# Shaping an antibody against a putative biotin carboxyl carrier protein

A phenylalanine beside a pair of aspartates marked the site studied here, on a putative biotin carboxyl carrier protein from Corynebacterium. The binder was an antibody Fv. All structures and binding effects came from computation, not measurement.

Target sequence: MNKEQSNMDGKVNRMDICAPFAGVVHYHVTPGQRVEPGETLAVVEAVKLEAPVVSPVAGTVGSLDRDDFSNVDGGDRIVAITD

Starting Fv: VH: DVQLQESGPSLVKPSQTLSLTCSVTGDSITNSAWSWIRKFPGNRLEYMGFVPNKRYISYNPSLKSRISITRDTSKNQYYLDLNSVTTEDTATYYCANVNLNYWGQGTLVTVSA VL: DIVLTQSPATLSVTPGNSVSLSCRASQSVGYNLHWYQQKSHESPRLLIKYASQLHSGIPSRFSGSGSGTDFTLSINSVETEDFGMYFCQQRQGKNRTFGGGTKLEIK

Predicted complex (target, then binder):
Amino acid sequence: MNKEQSNMDGKVNRMDICAPFAGVVHYHVTPGQRVEPGETLAVVEAVKLEAPVVSPVAGTVGSLDRDDFSNVDGGDRIVAITD
Amino acid sequence: DVQLQESGPSLVKPSQTLSLTCSVTGDSITNSAWSWIRKFPGNRLEYMGFVPNKRYISYNPSLKSRISITRDTSKNQYYLDLNSVTTEDTATYYCANVNLNYWGQGTLVTVSA
Amino acid sequence: DIVLTQSPATLSVTPGNSVSLSCRASQSVGYNLHWYQQKSHESPRLLIKYASQLHSGIPSRFSGSGSGTDFTLSINSVETEDFGMYFCQQRQGKNRTFGGGTKLEIK
């Protein structure tokens, strides 16, 4: 679901955060915000499912890839976390 | 390119309901959330609210008893209803997406007896 | 509501000079502060999103800075097309609010 990218020395410097399923995304963070592991980045709501999307890593919130309160599909990138 | 266009009456009598339509072209209204904003004489801007779906409908608290924002996905339109208007509701009304990077041209609505 | 106080209310400038416009929030909005321009007879135009991110198509003479409660819009070498109203807007609070605006006018 989430996708990590590493620089040439093998350190993870970017984690792409993806929607877990199709639904409406609502962001709880803004670009430039620092986050810790487990911190809620967004909530995705489908007809019978609602799930928080949490950061798996510490880092800085990048650009928000979707409009707030827009429809997303499962696997769509919604935000990235960088070192 | 996304384009928004407001339509509706330019004159409304006090105590009536102000009803406006925003027509959206270039994208489906299901792909974003959509807002109404108004500008009063004297250049004060007021965010009125937005609608993506019933769960996330958000209205300006000062308007909450009088405002309704709805949508019709088959027409790719969304709507503003503002009940019980007074002369203080005279303003230019804009539709815009929730991130406020696409705006309509605005429509002046005057509330006068 | 989070109150945004813009200063000055009016700023007179000779084209070619640089200016800074202030927006102060009554409580922290983090980076969730955005800048708009509205020229006469036009709709508002987004300039800066999330305090410092230049919106696509906006000239690089515009820049934004700040976080929390104190924010600045800077215009390097003002051009004649830059005159008009400038508004800040926050999206952190339950009620999204605008500042009262700064009028940028020719000196």
């Amino acid at each position: 679901m989430n996708k990590e990218q590493s620089n040439m020395d093998g350190k993870v410097n970017r984690m792409d955060i993806c929607a877990p399923f199709a639904g409406v995304v609502h962001y709880h963070v803004t670009p430039g915000q620092r986050v810790e592991p487990g911190e809620t980045l967004a909530v995705v709501e489908a007809v019978k499912l609602e799930a928080p999307v949490v950061s798996p890593v510490a880092g800085t919130v990048g650009s928000l890839d979707r409009d707030d309160f827009s429809n997303v599909d499962g696997g769509d990138r919604i935000v990235a976390i960088t070192d | 390119d996304v384009q928004l266009q407001e339509s509706g009456p330019s004159l409304v009598k006090p105590s009536q309901t102000l009803s406006l339509t925003c027509s959206v072209t270039g994208d489906s209204i299901t792909n974003s959330a959509w807002s109404w904003i108004r500008k009063f004489p004297g250049n004060r801007l007021e965010y009125m609210g937005f609608v993506p779906n019933k769960r996330y409908i958000s209205y300006n608290p000062s308007l909450k008893s009088r405002i309704s924002i709805t949508r019709d996905t088959s027409k790719n339109q969304y709507y503003l209803d503002l009940n019980s208007v007074t002369t203080e509701d005279t303003a230019t009304y804009y539709c815009a997406n929730v991130n406020l990077n696409y705006w309509g041209q605005g429509t002046l609505v005057t509330v006068s007896a | 509501d989070i109150v945004l106080t813009q200063s000055p209310a009016t700023l007179s400038v000779t084209p070619g000079n640089s200016v800074s416009l202030s927006c102060r929030a009554s409580q922290s909005v983090g980076y969730n502060l955005h800048w708009y321009q509205q020229k006469s007879h036009e709709s508002p135009r987004l300039l800066i999103k999330y305090a410092s991110q230049l919106h696509s198509g906006i000239p690089s003479r515009f820049s934004g800075s700040g976080s929390g409660t104190d924010f600045t819009l800077s215009i390097n070498s003002v051009e004649t097309e830059d005159f008009g109203m400038y508004f800040c807007q926050q999206r952190q609070g339950k009620n999204r609010t605008f500042g009262g605006g700064t009028k940028l006018e020719i000196k």

Binder residues carry H: (heavy) or L: (light) and are numbered sequentially along each chain, not by an antibody scheme. Unprefixed residues belong to the target, where the phenylalanine, F69, lay in a strand after the loop residues D67 and D68. Each variant was made from the template, meaning the best design so far.

## 1. H:S32K/L:R96V

H:S32 in CDR-H1 grazed D67, F69 and S70, while L:R96 in CDR-L3 brushed D68 and F69. Relative to the starting design, predicted affinity was raised, and this variant became the template.

The lysine only skimmed D67 and S70, and the valine made no lasting contact. The pose shifted, however: H:N53 hydrogen-bonded to N71 and H:N97 to D67, while H:R55 moved its packing from E45 to V47. The benefit was probably indirect.

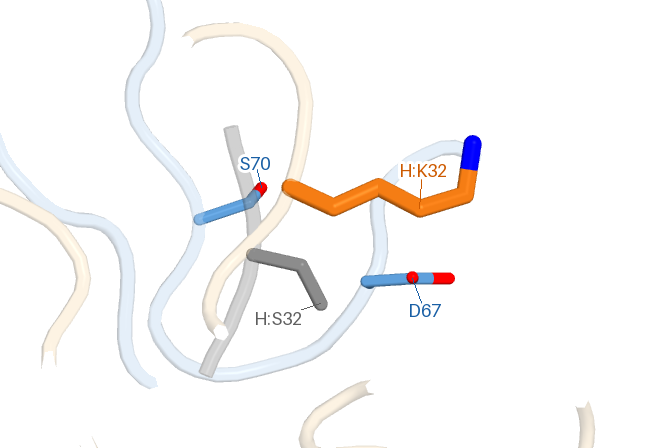
H:S32K near D67 and S70, with the old side chain gray, the new one orange and target residues blue. Only one of the repeated predictions is pictured each time, with dashes for its possible hydrogen bonds; only those that persist from model to model count as bonds in the text.

## 2. H:K32H/H:P52A

H:K32 lay loosely against D67 and S70. H:P52 in CDR-H2 packed against V24 and made a backbone hydrogen bond to N71. Put simply, the pair was predicted to make the binder stick more tightly, and both changes were kept.

Alanine preserved proline's contacts, while histidine rested on D67 and hydrogen-bonded to it. A rigid donor plausibly suited this carboxylate better than flexible lysine, though neither change was tested alone.

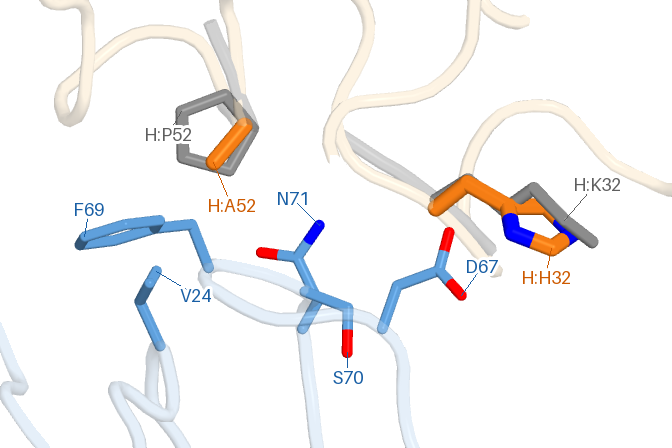
H:P52A and H:K32H with V24, D67, F69, S70 and N71.

## 3. L:Y31Q/L:Q92K

L:Y31 in CDR-L1 just reached T30, and L:Q92 in CDR-L3 had no regular partner. Bearing these changes, the binder was expected to bind with about the same strength, so the template stayed.

Glutamine grazed T30 and P31, and lysine found no partner. Both positions seemed peripheral.

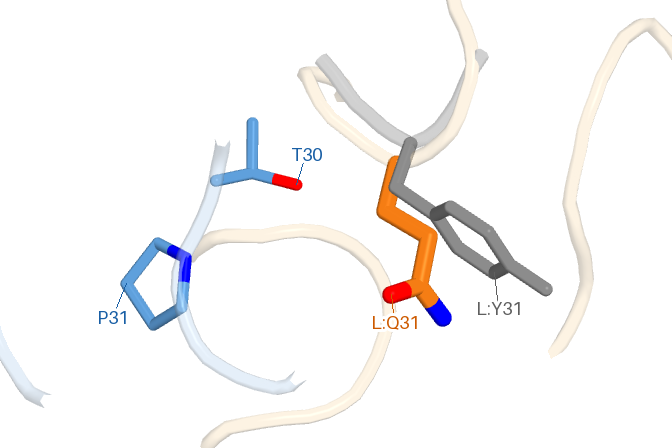
L:Y31Q beside T30 and P31.

## 4. H:N31Q/H:N97R/L:Q92K/L:V96R

H:N31 brushed S70, H:N97 in CDR-H3 hydrogen-bonded to D67, and neither light-chain residue engaged the target. Against the template, computed affinity rose, and all four changes were carried forward.

H:Q31 formed a backbone-to-backbone hydrogen bond with N71. H:R97 made a salt bridge with D67, and the restored L:R96 made one with D68 while lying against F69. Pairing arginines with the acidic loop probably outweighed the loss of H:V98's packing and H:N99's hydrogen bond at D68.

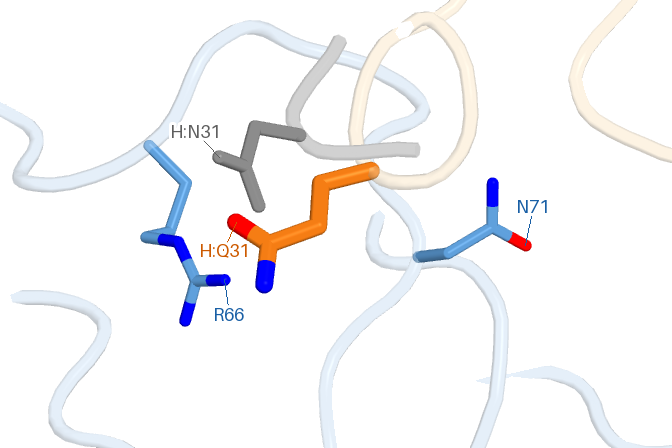
H:N31Q with R66 and N71.

## 5. H:F50L/H:N53D/H:V98G/L:N32D

H:F50 packed against F69, H:N53 hydrogen-bonded to N71, H:V98 skimmed D67 through F69, and L:N32 rested on T30. In short, the changes were predicted to make the binder stick far less tightly.

No reliable pose emerged. Lost aromatic packing or added negative charge near an acidic site could have contributed.

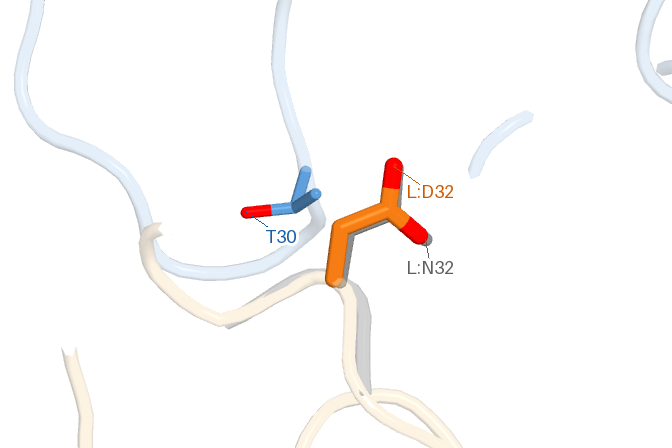
L:N32D beside T30, drawn on the template's pose.

## 6. H:R55L/L:G93I

H:R55 in CDR-H2 lay against V47, and L:G93 grazed H26 and F69. With these replacements, the modelled binder bound less strongly.

Leucine scarcely reached V47, and isoleucine held no contact. Arginine's length may have mattered more than added hydrophobicity.

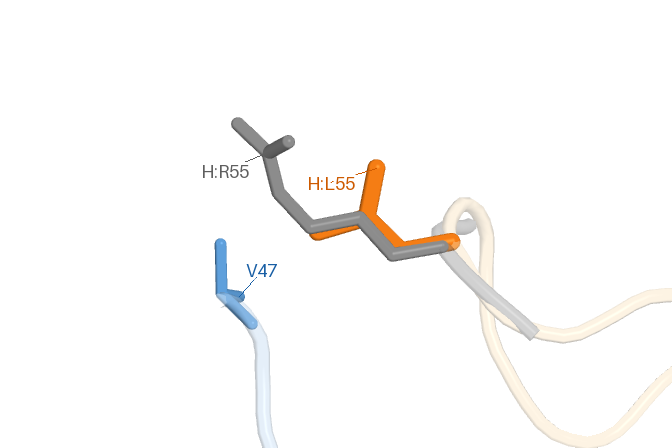
H:R55L beside V47.

## 7. H:F50W/H:Y56M

Both CDR-H2 aromatics pressed against F69, and H:Y56 also covered V24 and E45. Relative to the template, predicted affinity fell sharply.

The binder could not be placed with confidence. Tryptophan may have crowded F69, and methionine lacked tyrosine's flat packing face.

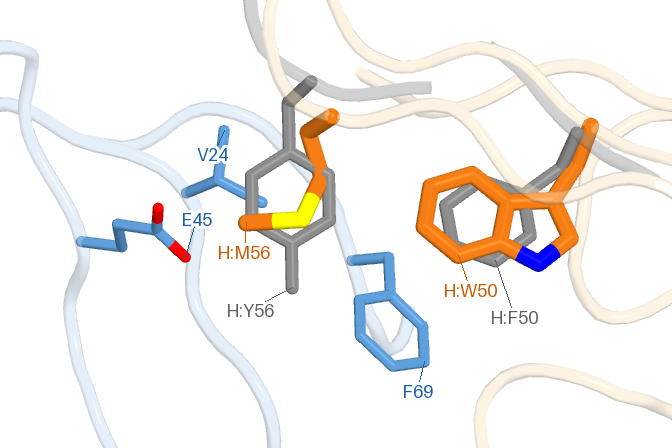
H:Y56M and H:F50W with V24, E45 and F69.

## 8. H:A52M/H:R55S/L:N32F/L:Y50Q

H:A52 met V24 and N71, H:R55 met V47, L:N32 met T30, and L:Y50 in CDR-L2 covered T30 and P31. Put simply, the computed grip became much looser.

Without a dependable pose, the cause stayed open. Enlarging small residues while trimming large ones plausibly spoiled the fit.

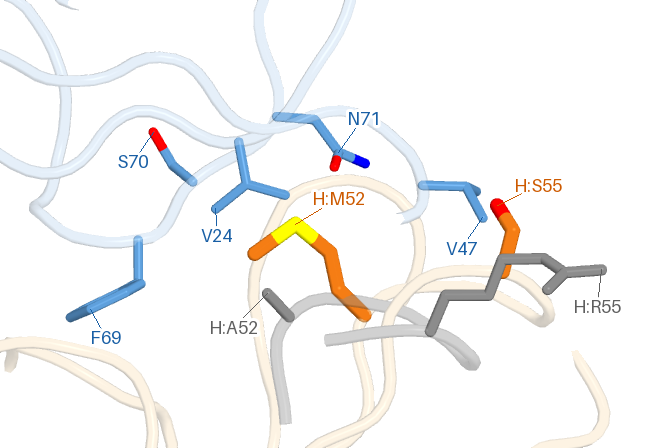
H:A52M and H:R55S with V24, V47, F69, S70 and N71.

## 9. H:N53S/L:N32S

H:N53 hydrogen-bonded to N71, and L:N32 leaned on T30. Bearing serine at both positions, the binder was expected to bind far less strongly.

Both contacts dwindled to glancing ones, and H:Q31 lost its backbone bond with N71. Serine, although polar, was probably too short to replace asparagine.

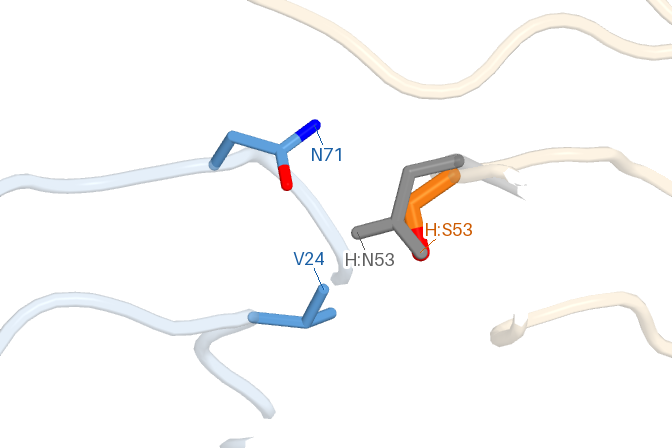
H:N53S near V24 and N71.

## 10. H:F50I/L:Y50Q

Consider the rings replaced here: H:F50 sat against F69, and L:Y50 against T30 and P31. Modelled affinity dropped far below the template's.

No trustworthy pose remained. Aromatic faces pack well against phenylalanine and proline, so either loss could have been costly.

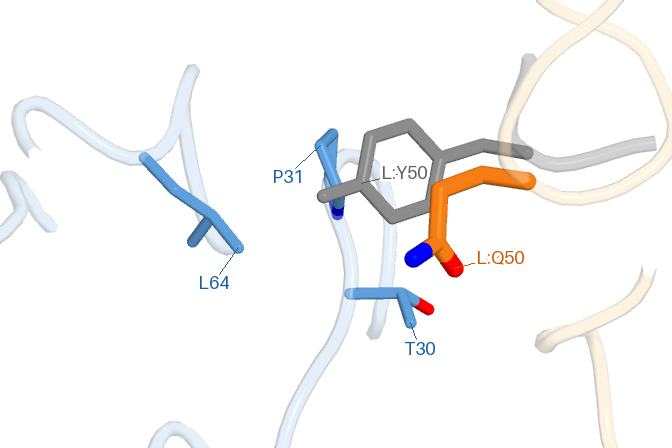
L:Y50Q with T30, P31 and L64, drawn on the template's pose.

## 11. H:Q31R/H:A33L/H:F50M/L:N32T

H:Q31 bonded to the N71 backbone, H:A33 and H:F50 packed against F69, and L:N32 touched T30. In plain terms, the variant was predicted to stick far less tightly.

Its placement was uncertain. Reshaping the surface that received F69 was one possible cause.

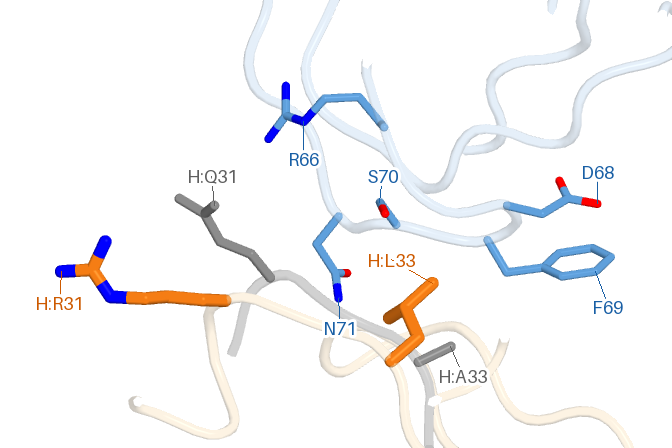
H:Q31R and H:A33L with R66 and D68 through N71, drawn on the template's pose.

## 12. H:N99Y/L:R96Y

H:N99 in CDR-H3 packed against and hydrogen-bonded to D67, while L:R96 paired with D68 and lay on F69. Carrying these tyrosines, the modelled binder bound much more weakly.

H:Y99 contacted both aspartates and bonded to the D68 backbone, but L:Y96 had no steady partner. CDR-H2 gained polar contacts with E45 while losing its hydrogen bonds to N71. The new contacts apparently could not repay the losses at N71 and the missing D68 salt bridge.

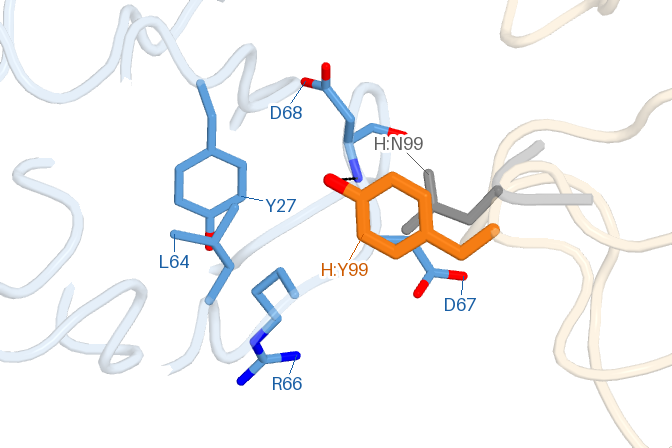
H:N99Y with Y27, L64, R66, D67 and D68.

## 13. L:R91N/L:G93F/L:K94R/L:R96Q

Within CDR-L3, L:R91 grazed D68 and L:G93 grazed H26 and F69. L:K94 and L:R96 lay against F69, the latter also bridging to D68. Relative to the template, computed affinity was greatly lowered.

The pose was unresolved, but removing positive charge near D68 offered a likely explanation.

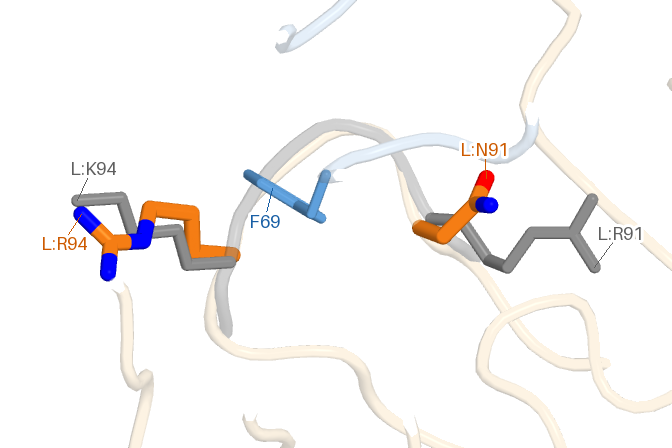
L:R91N and L:K94R with F69, drawn on the template's pose.

## 14. H:A33V/L:Q53F/L:R91K/L:K92R

H:A33 packed against F69, L:Q53 brushed P31, L:R91 brushed D68, and L:K92 had no partner. Simply stated, the predicted hold became far weaker.

No convincing pose was found. Branched valine might have crowded F69, though the light-chain changes could not be excluded.

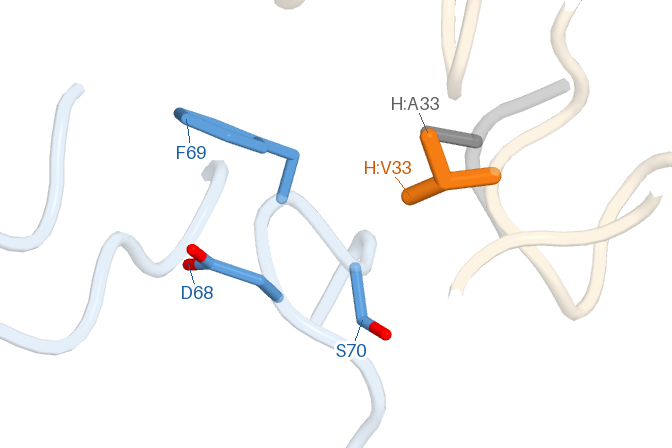
H:A33V with D68, F69 and S70, drawn on the template's pose.

## 15. H:A33Y/H:N53I

H:A33 offered F69 a methyl group, and H:N53 offered N71 a hydrogen bond. Bearing these changes, the binder was expected to bind far less strongly.

It adopted a different pose, in which tyrosine packed against V24 and F69 and hydrogen-bonded to E45, while isoleucine held nothing. The bulky ring may have displaced the binder, and isoleucine's side chain could not hydrogen-bond to N71.

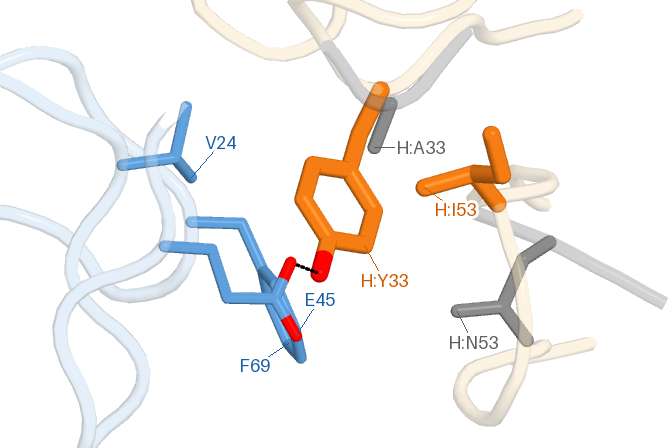
H:A33Y and H:N53I with V24, E45 and F69, with the template laid onto the variant's pose.

## 16. H:Q31N/L:N32D

H:Q31 paired with the N71 backbone, and L:N32 rested on T30. Compared with the template, predicted affinity was lowered.

Aspartate still packed against T30, but H:N31 only grazed S70 and N71. Glutamine probably helped position the backbone, although the added negative charge might also have hurt.

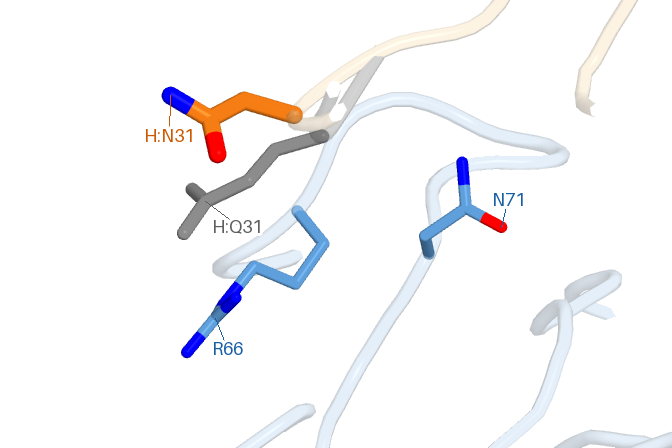
H:Q31N with R66 and N71.

## What this target wanted from a binder

Variant 4 was the best design, predicted to bind far more strongly than the start and modelled with a confident interface. Its net changes were H:N31Q/H:S32H/H:P52A/H:N97R/L:Q92K.

Final Fv: VH: DVQLQESGPSLVKPSQTLSLTCSVTGDSITQHAWSWIRKFPGNRLEYMGFVANKRYISYNPSLKSRISITRDTSKNQYYLDLNSVTTEDTATYYCARVNLNYWGQGTLVTVSA VL: DIVLTQSPATLSVTPGNSVSLSCRASQSVGYNLHWYQQKSHESPRLLIKYASQLHSGIPSRFSGSGSGTDFTLSINSVETEDFGMYFCQQRKGKNRTFGGGTKLEIK

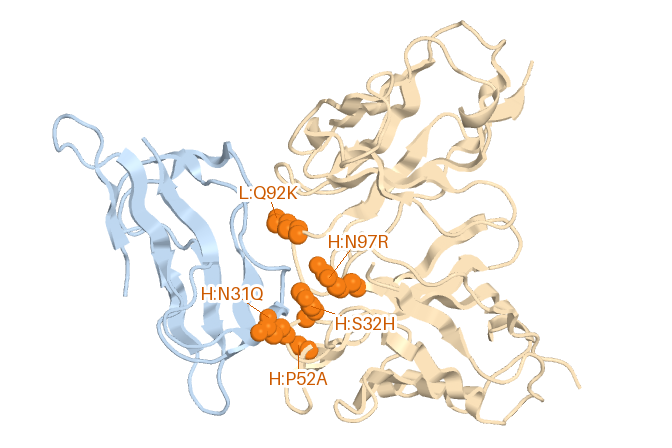
The final complex, with the target pale blue, the binder pale orange and side chains differing from the start as orange spheres.

The predictions favored surrounding F69 with aromatic H:F50 and H:Y56, small H:A33, and long L:K94 and L:R96. At the acidic loop they favored cations and hydrogen-bond donors: H:R97, H:H32 and H:N99 for D67, and L:R96 for D68. N71 was best served by the H:N53 amide and backbone bonds involving H:T30, H:Q31 and H:A52. Long H:R55 on V47, with L:N32 and aromatic L:Y50 at the T30 loop, completed the fit.

The predictions argued against enlarging H:A33, replacing the contacting aromatics, giving up hydrogen bonds to N71, or removing positive charge near the aspartates once the salt bridges had formed. Because changes always came in groups, each single-position preference remained an inference.